The target is a cupin type-2 domain-containing protein from Pseudomonadota, and the sequence used here may represent a single domain of it. The binding site combined strands and loops, offering aromatic side chains alongside acidic and basic ones.

The target sequence was: MTKVKDTASLIGDTFNPFPEPYKSILGDSECKGLGDLFGLTQFGVNLEILEPNAQSALRHWHTKSDEFLYLLEGELCLIMDGGEQVMKRGMCVGFPGGVENGHHLVNRSDKQAKFIVIGSRVAGDKAHYPDDDFKWVEASSGNWVACRKDGTRY

The starting design, a 65-residue minibinder, was: MLTLEELIERLRKRFGDENVHFVKRNIFDGLPKEWLVVIEKDDRQEVFSAFDESELVELVEELLE

Predicted complex (target, then binder):
């Protein structure tokens, strides 16, 4: 049984589920679900590819899930509470669940950037977005809707 | 219980091919879970998310009822 995959040949997901204006702000990216290829269930392992001017996410933090990032190629600006710093190949960072340090990566270069992100899969986890009038709200039907913080839908 | 492929086909027939997306995104994007079915209608998106395929199928099967 073969266990090794060449990630360069994989086709990832490029669809962005955020509403406007956030869909445009986030720009173009590709997510390759690496952990799922091997049946890993307790955490996600994903290869993210950000085009110039794209962002990994809206700046956010998680109430429960841990996140870990490892830069593979290019440069990304890590933006957190209190400041910014450039991450390059070989640099890594972790964000424990429950720590209110909103973070994301922004590609301010003119080249693609690539990173591995690992996130734990914890029931009841929620994301908070410090910079944006935005939240995901779980509706009574079990779906999630994009809302402003006063609860009105986008 | 339908397979995921059968479910996606029926959802697309019901809501329109261009309005149903099956997407895997990592939790780092700030979404609750990585396995998504996204249904677009009336310029809005309904996002169903799950930790795995079985949970996702269970969440969205009711949309066909």
């Amino acid at each position: 049984m073969t266990k090794v995959k060449d990630t360069a040949s994989l086709i990832g997901d490029t669809f962005n589920p955020f509403p406007e204006p956030y869909k445009s702000i986030l720009g173009d990216s590709e997510c390759k679900g690496l952990g799922d290829l091997f049946g890993l269930t307790q955490f996600g392992v994903n290869l993210e590819i950000l085009e110039p001017n794209a962002q990994s996410a809206l700046r956010h933090w998680h109430t429960k899930s841990d996140e870990f990032l490892y830069l593979l190629e290019g440069e990304l600006c890590l933006i957190m509470d209190g400041g910014e710093q450039v991450m390059k190949r070989g640099m890594c960072v972790g964000f424990p669940g429950g720590v209110e340090n909103g973070h994301h990566l922004v590609n301010r270069s003119d080249k693609q950037a690539k990173f591995i992100v690992i996130g734990s899969r914890v029931a009841g986890d929620k994301a908070h977005y410090p910079d944006d009038d935005f939240k995901w709200v779980e509706a009574s039907s079990g779906n999630w809707v994009a809302c402003r913080k006063d609860g009105t839908r986008y | 219980m339908l397979t995921l492929e059968e479910l996606i086909e029926r959802l697309r027939k019901r809501f329109g091919d261009e309005n149903v997306h099956f997407v895997k995104r990592n939790i780092f994007d700030g979404l609750p879970k990585e396995w998504l079915v996204v249904i677009e209608k009336d310029d809005r998106q309904e996002v169903f998310s799950a930790f795995d395929e079985s949970e996702l199928v269970e969440l969205v099967e009711e949309l066909l009822e």

The binder initially met the target through three strands and their neighboring loops. Replacements were made singly, each in the best design so far, and were carried forward only where stated. Every structure and binding outcome described here was computed rather than measured.

The first variant, R25A, shortened a binder loop arginine that lay against target C31. Its predicted grip on the target was about as tight as before. The alanine only grazed target C31 and N46, suggesting that the long side chain contributed little at this stage.

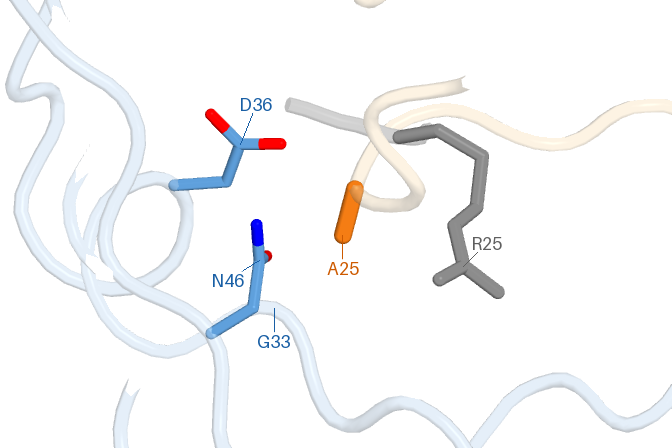
R25A near target G33, D36 and N46, with the old binder laid onto the new pose, the old side chain gray, the new one orange and target residues blue. Only one of the repeated predictions is pictured each time, with dashes for its possible hydrogen bonds; the text goes by what most predictions agree on, which may be fewer bonds.

L36Y replaced a leucine in the binder's second strand that brushed target P17. Carrying it, the binder was expected to bind much as the starting design did. The tyrosine made no lasting target contact, so its ring apparently added nothing to the interface.

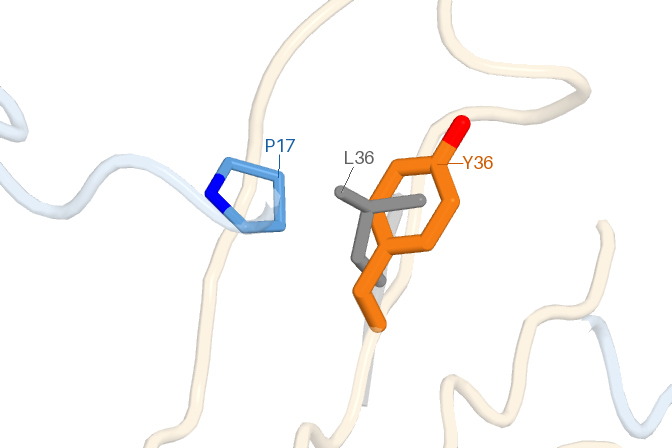
L36Y beside target P17.

On the same strand, V38W enlarged a valine that rested on target F15. Its computed effect was to reduce binding. No reliable pose emerged, and the indole may have been too bulky for the space beside the target's ring.

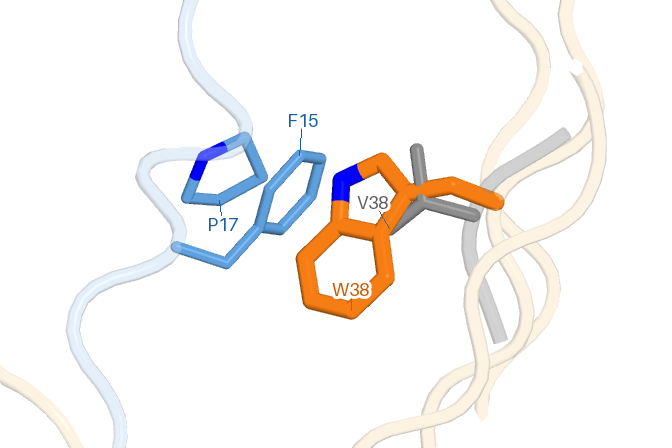
V38W with target F15 and P17.

F51N exchanged a binder loop phenylalanine, packed against target R121 and A123, for a small polar residue. When it was modeled, the complex was essentially unaffected. The asparagine had no persistent partner on the target, implying that the aromatic packing was dispensable.

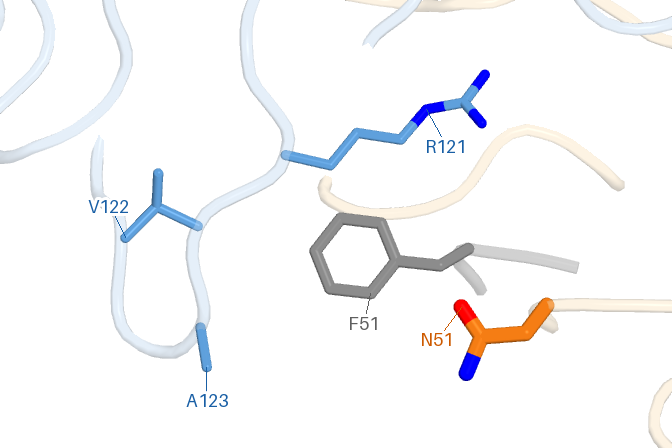
F51N near target R121, V122 and A123.

V23W altered a valine in the binder's first strand that contacted target D13 and F15. Predicted recognition of the target was poorer. The variant could not be placed with confidence, possibly because the broad, rigid side chain crowded this patch.

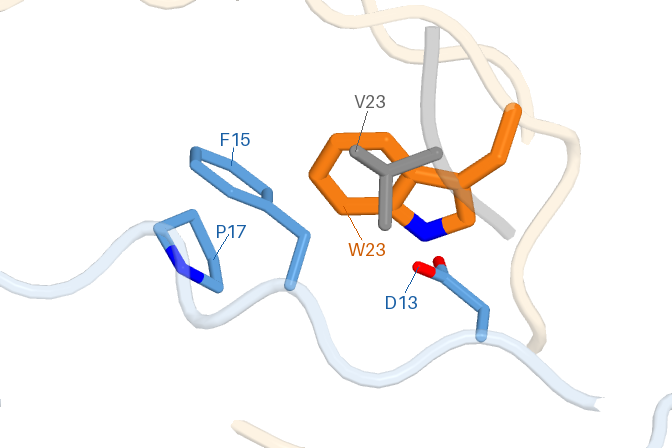
V23W with target D13, F15 and P17.

V23M substituted methionine for the same valine. The modeled grip was neither tighter nor looser than before. Methionine retained both contacts, although binder Q45 left target P17 and binder E46 lost a hydrogen bond to target N143. A flexible chain could presumably adapt where tryptophan could not.

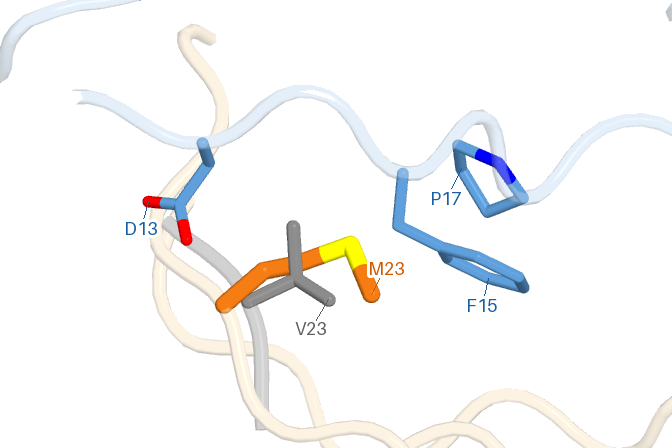
V23M with target D13, F15 and P17.

S49A removed the hydroxyl from a serine in the binder's third strand that lightly touched target W144. The resulting binder was predicted to be stronger than the starting design, and it became the best design so far. The alanine skimmed target G142 and W144, while binder F28 gained packing against target L105. A small nonpolar residue that favors no particular hydrogen-bond partner may have let the strand settle more comfortably.

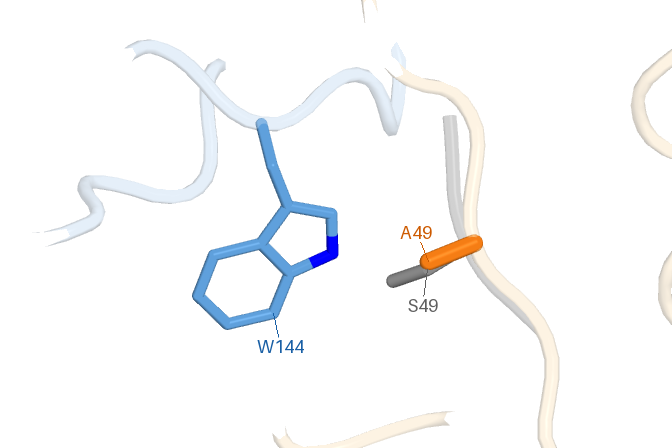
S49A beside target W144.

K24L replaced a first-strand lysine that formed a salt bridge with target D36 and a backbone hydrogen bond to target D13. In the model, this weakened binding. The backbone bond survived, but leucine could not pair with the aspartate, and binder F28 lost contact with target H103 and L105. The positive charge probably helped to position the adjoining binder loop.

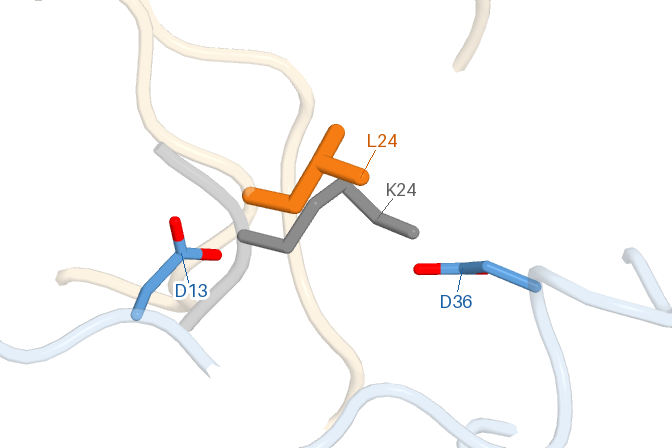
K24L with target D13 and D36.

E40L made a second-strand glutamate, in marginal contact with target F15, hydrophobic. The computed stability of the complex was largely unchanged. The leucine did not engage the target consistently, and contacts elsewhere were both gained and lost, so this position seemed peripheral.

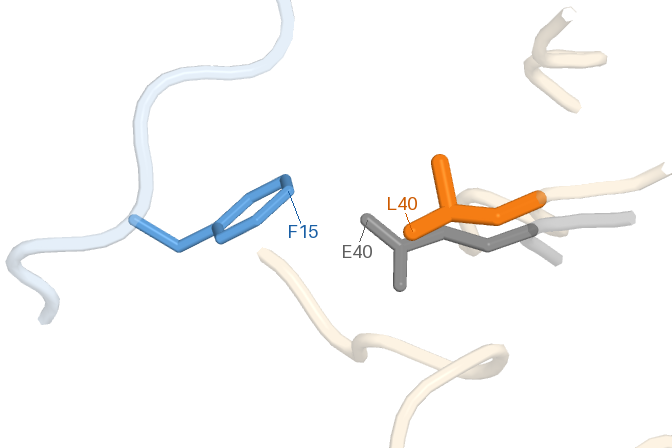
E40L near target F15.

H21F changed a first-strand histidine that leaned on target F15. Recognition was predicted to deteriorate. Phenylalanine kept that contact, but binder N26 and I27 lost hydrogen bonds to target E48 and H62, respectively. The local packing did not explain these more distant losses.

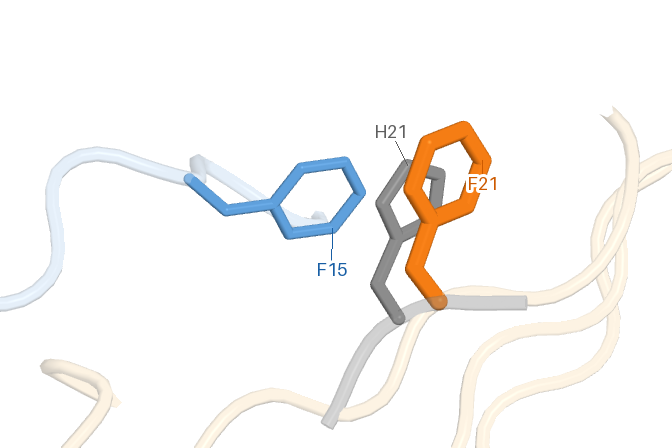
H21F beside target F15.

A49H introduced an imidazole where the binder's alanine skimmed target G142 and W144. The predicted grip was far looser than before. No dependable pose was obtained. Since serine had been accommodated and alanine preferred, the likeliest cause was a lack of room between binder and target.

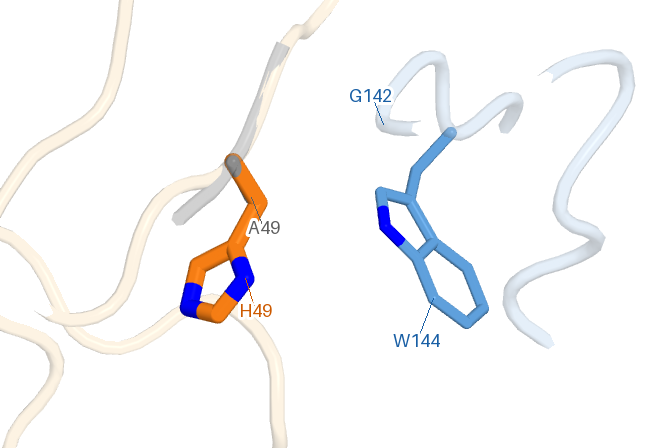
A49H with target G142 and W144.

V47I extended a third-strand valine that packed against target W136 and W144 and shared a backbone hydrogen bond with the latter. Carrying V47I, the binder was expected to perform about as well as the best design so far. Isoleucine preserved all these interactions, although binder F28 disengaged from target H103 and L105. The added carbon brought no evident benefit.

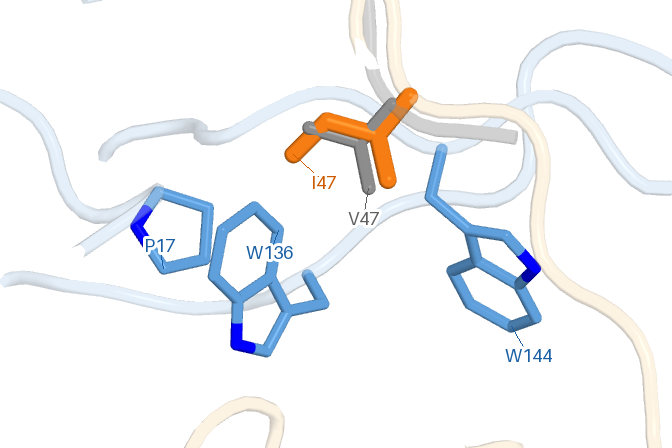
V47I with target P17, W136 and W144.

L36A truncated the binder leucine that brushed target P17. What this did, according to the prediction, was reduce binding. Alanine had no steady target contact, binder I27 left target G119, and binder F28 lost its backbone bond to target H60 and its packing on L105. Because tyrosine had been tolerated, bulk here may have supported the binder's own loop.

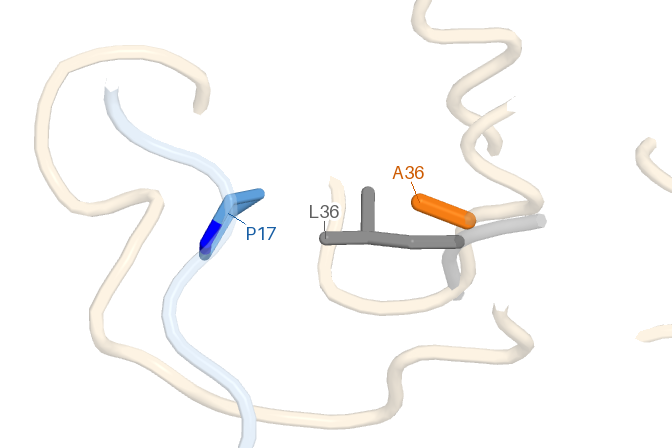
L36A beside target P17.

G30H added a side chain to a binder loop glycine whose backbone was hydrogen-bonded to target Y129. When it was modeled, the complex was destabilized. The pose shifted, the histidine lay against target D125 and K126, and binder N26 lost its contacts with target N46, E48 and V117. New interactions through binder R25 did not compensate, suggesting that the loop relied on glycine's small size or backbone freedom.

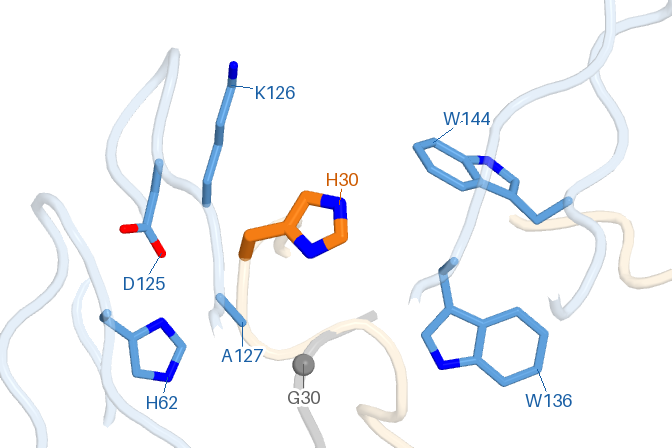
G30H among target H62, D125, K126, A127, W136 and W144, with the old binder laid onto the new pose.

V38A trimmed the binder valine resting on target F15. Computed recognition was poorer in this variant. Alanine still reached F15, but binder V47 no longer packed on target W144. Together with the tryptophan result, this pointed to a position suited to an intermediate size.

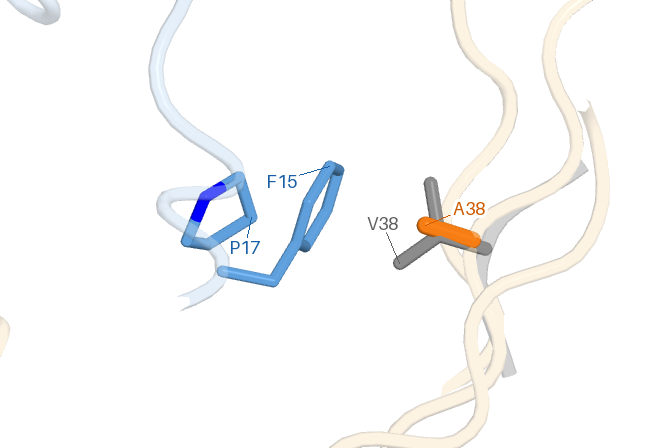
V38A with target F15 and P17.

E34A removed a second-strand glutamate that formed a salt bridge with target R121 and a hydrogen bond to target N46, while lying near the like charge of target D36. The modeled grip loosened. Alanine maintained no target contact, and binder K24 lost its bonds to target D13 and D36. The glutamate's place in this charged network apparently outweighed any repulsion from the aspartate.

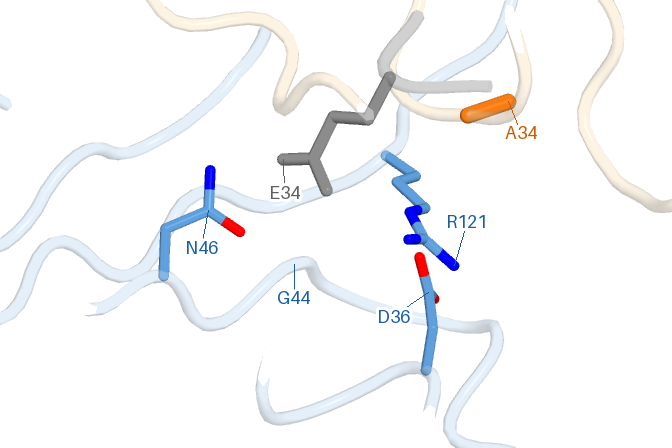
E34A with target D36, G44, N46 and R121.

F51I replaced the binder phenylalanine that now lay along target R121, V122 and A123, with a backbone hydrogen bond to R121. The variant was predicted to bind no differently from the best design so far. Isoleucine only grazed R121, which, like the asparagine result, suggested that these contacts mattered little.

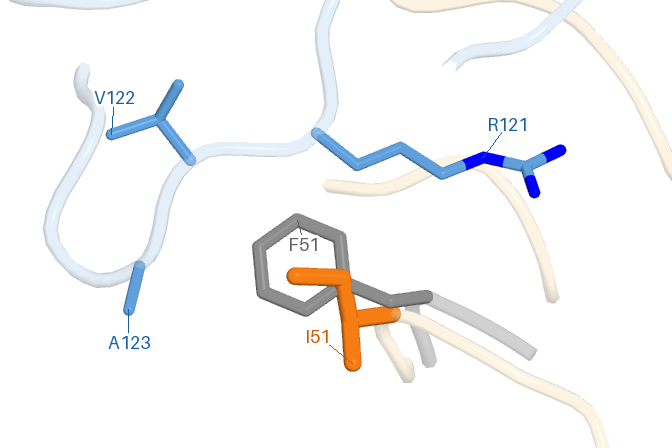
F51I near target R121, V122 and A123.

N26S shortened a binder loop asparagine that contacted target N46, E48 and V117 and was hydrogen-bonded to E48. Its predicted effect was to boost binding, and this variant became the best design so far. Serine touched only target N46, but binder R25 and G30 gained hydrogen bonds to target D13 and W136, respectively, and binder L31 reached target P17. The smaller residue may have allowed the whole loop to seat better, although the same gains had accompanied E40L without benefit.

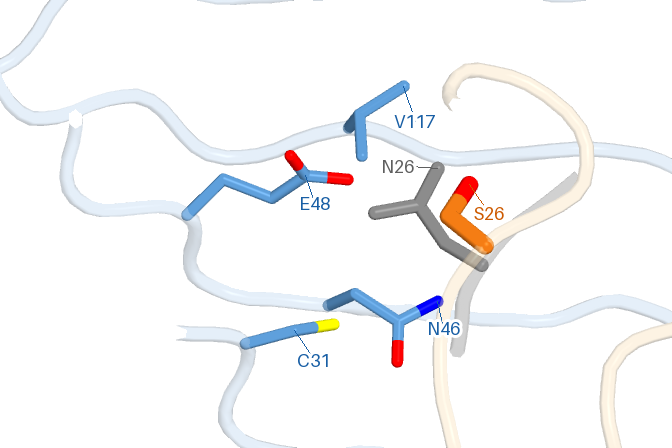
N26S with target C31, N46, E48 and V117.

V47L substituted leucine for the binder valine that packed on target W136 and W144. When it was modeled, the complex was stabilized, and the replacement was retained. Leucine kept both packing contacts and the backbone bond to W144, while binder E46 regained a salt bridge with target R153. As isoleucine had not helped, shape probably mattered more than size, with leucine's more distant branch point fitting the indole rings better.

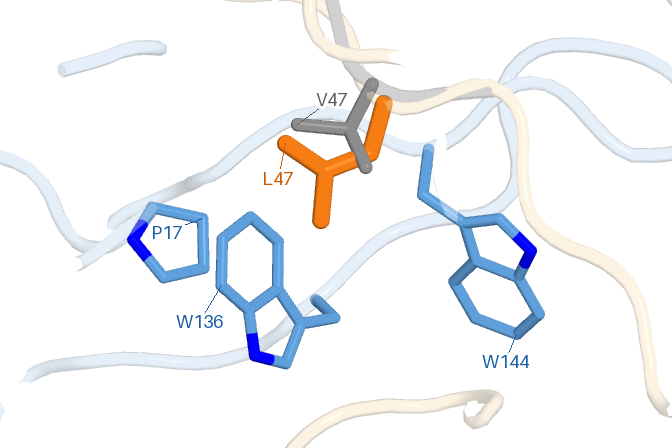
V47L with target P17, W136 and W144.

The best design overall combined S49A, N26S and V47L. It had a confidently modeled interface and was predicted to bind far better than the starting design.

Its sequence was: MLTLEELIERLRKRFGDENVHFVKRSIFDGLPKEWLVVIEKDDRQELFAAFDESELVELVEELLE

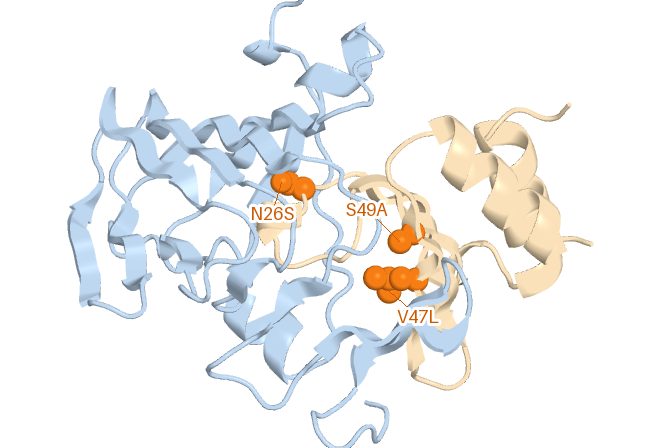
The final complex, with the target pale blue, the binder pale orange and the side chains that differ from the start as orange spheres.

Taken together, the predictions favored a binder whose third strand paired with the target backbone at G142 and W144, with leucine at binder position 47 against target W136 and W144 and alanine at position 49. They also favored a loop with serine at position 26 and glycine at 30. In the final model, this loop placed binder F28 among target H103, L105, F115 and V117, although F28 itself was never varied. Complementary charges were preferred at binder K24 and E34, facing target D36 and R121, respectively.

Around target F15, the models favored histidine at binder position 21, valine or methionine at 23 and valine at 38. Binder position 36 appeared to need a large side chain, whereas positions 25, 40 and 51 tolerated the replacements tried. The changes to avoid, on these predictions, were added bulk at binder positions 30 and 49, tryptophan at 23 or 38, phenylalanine at 21, truncation to alanine at 36 or 38, and loss of charge at 24 or 34.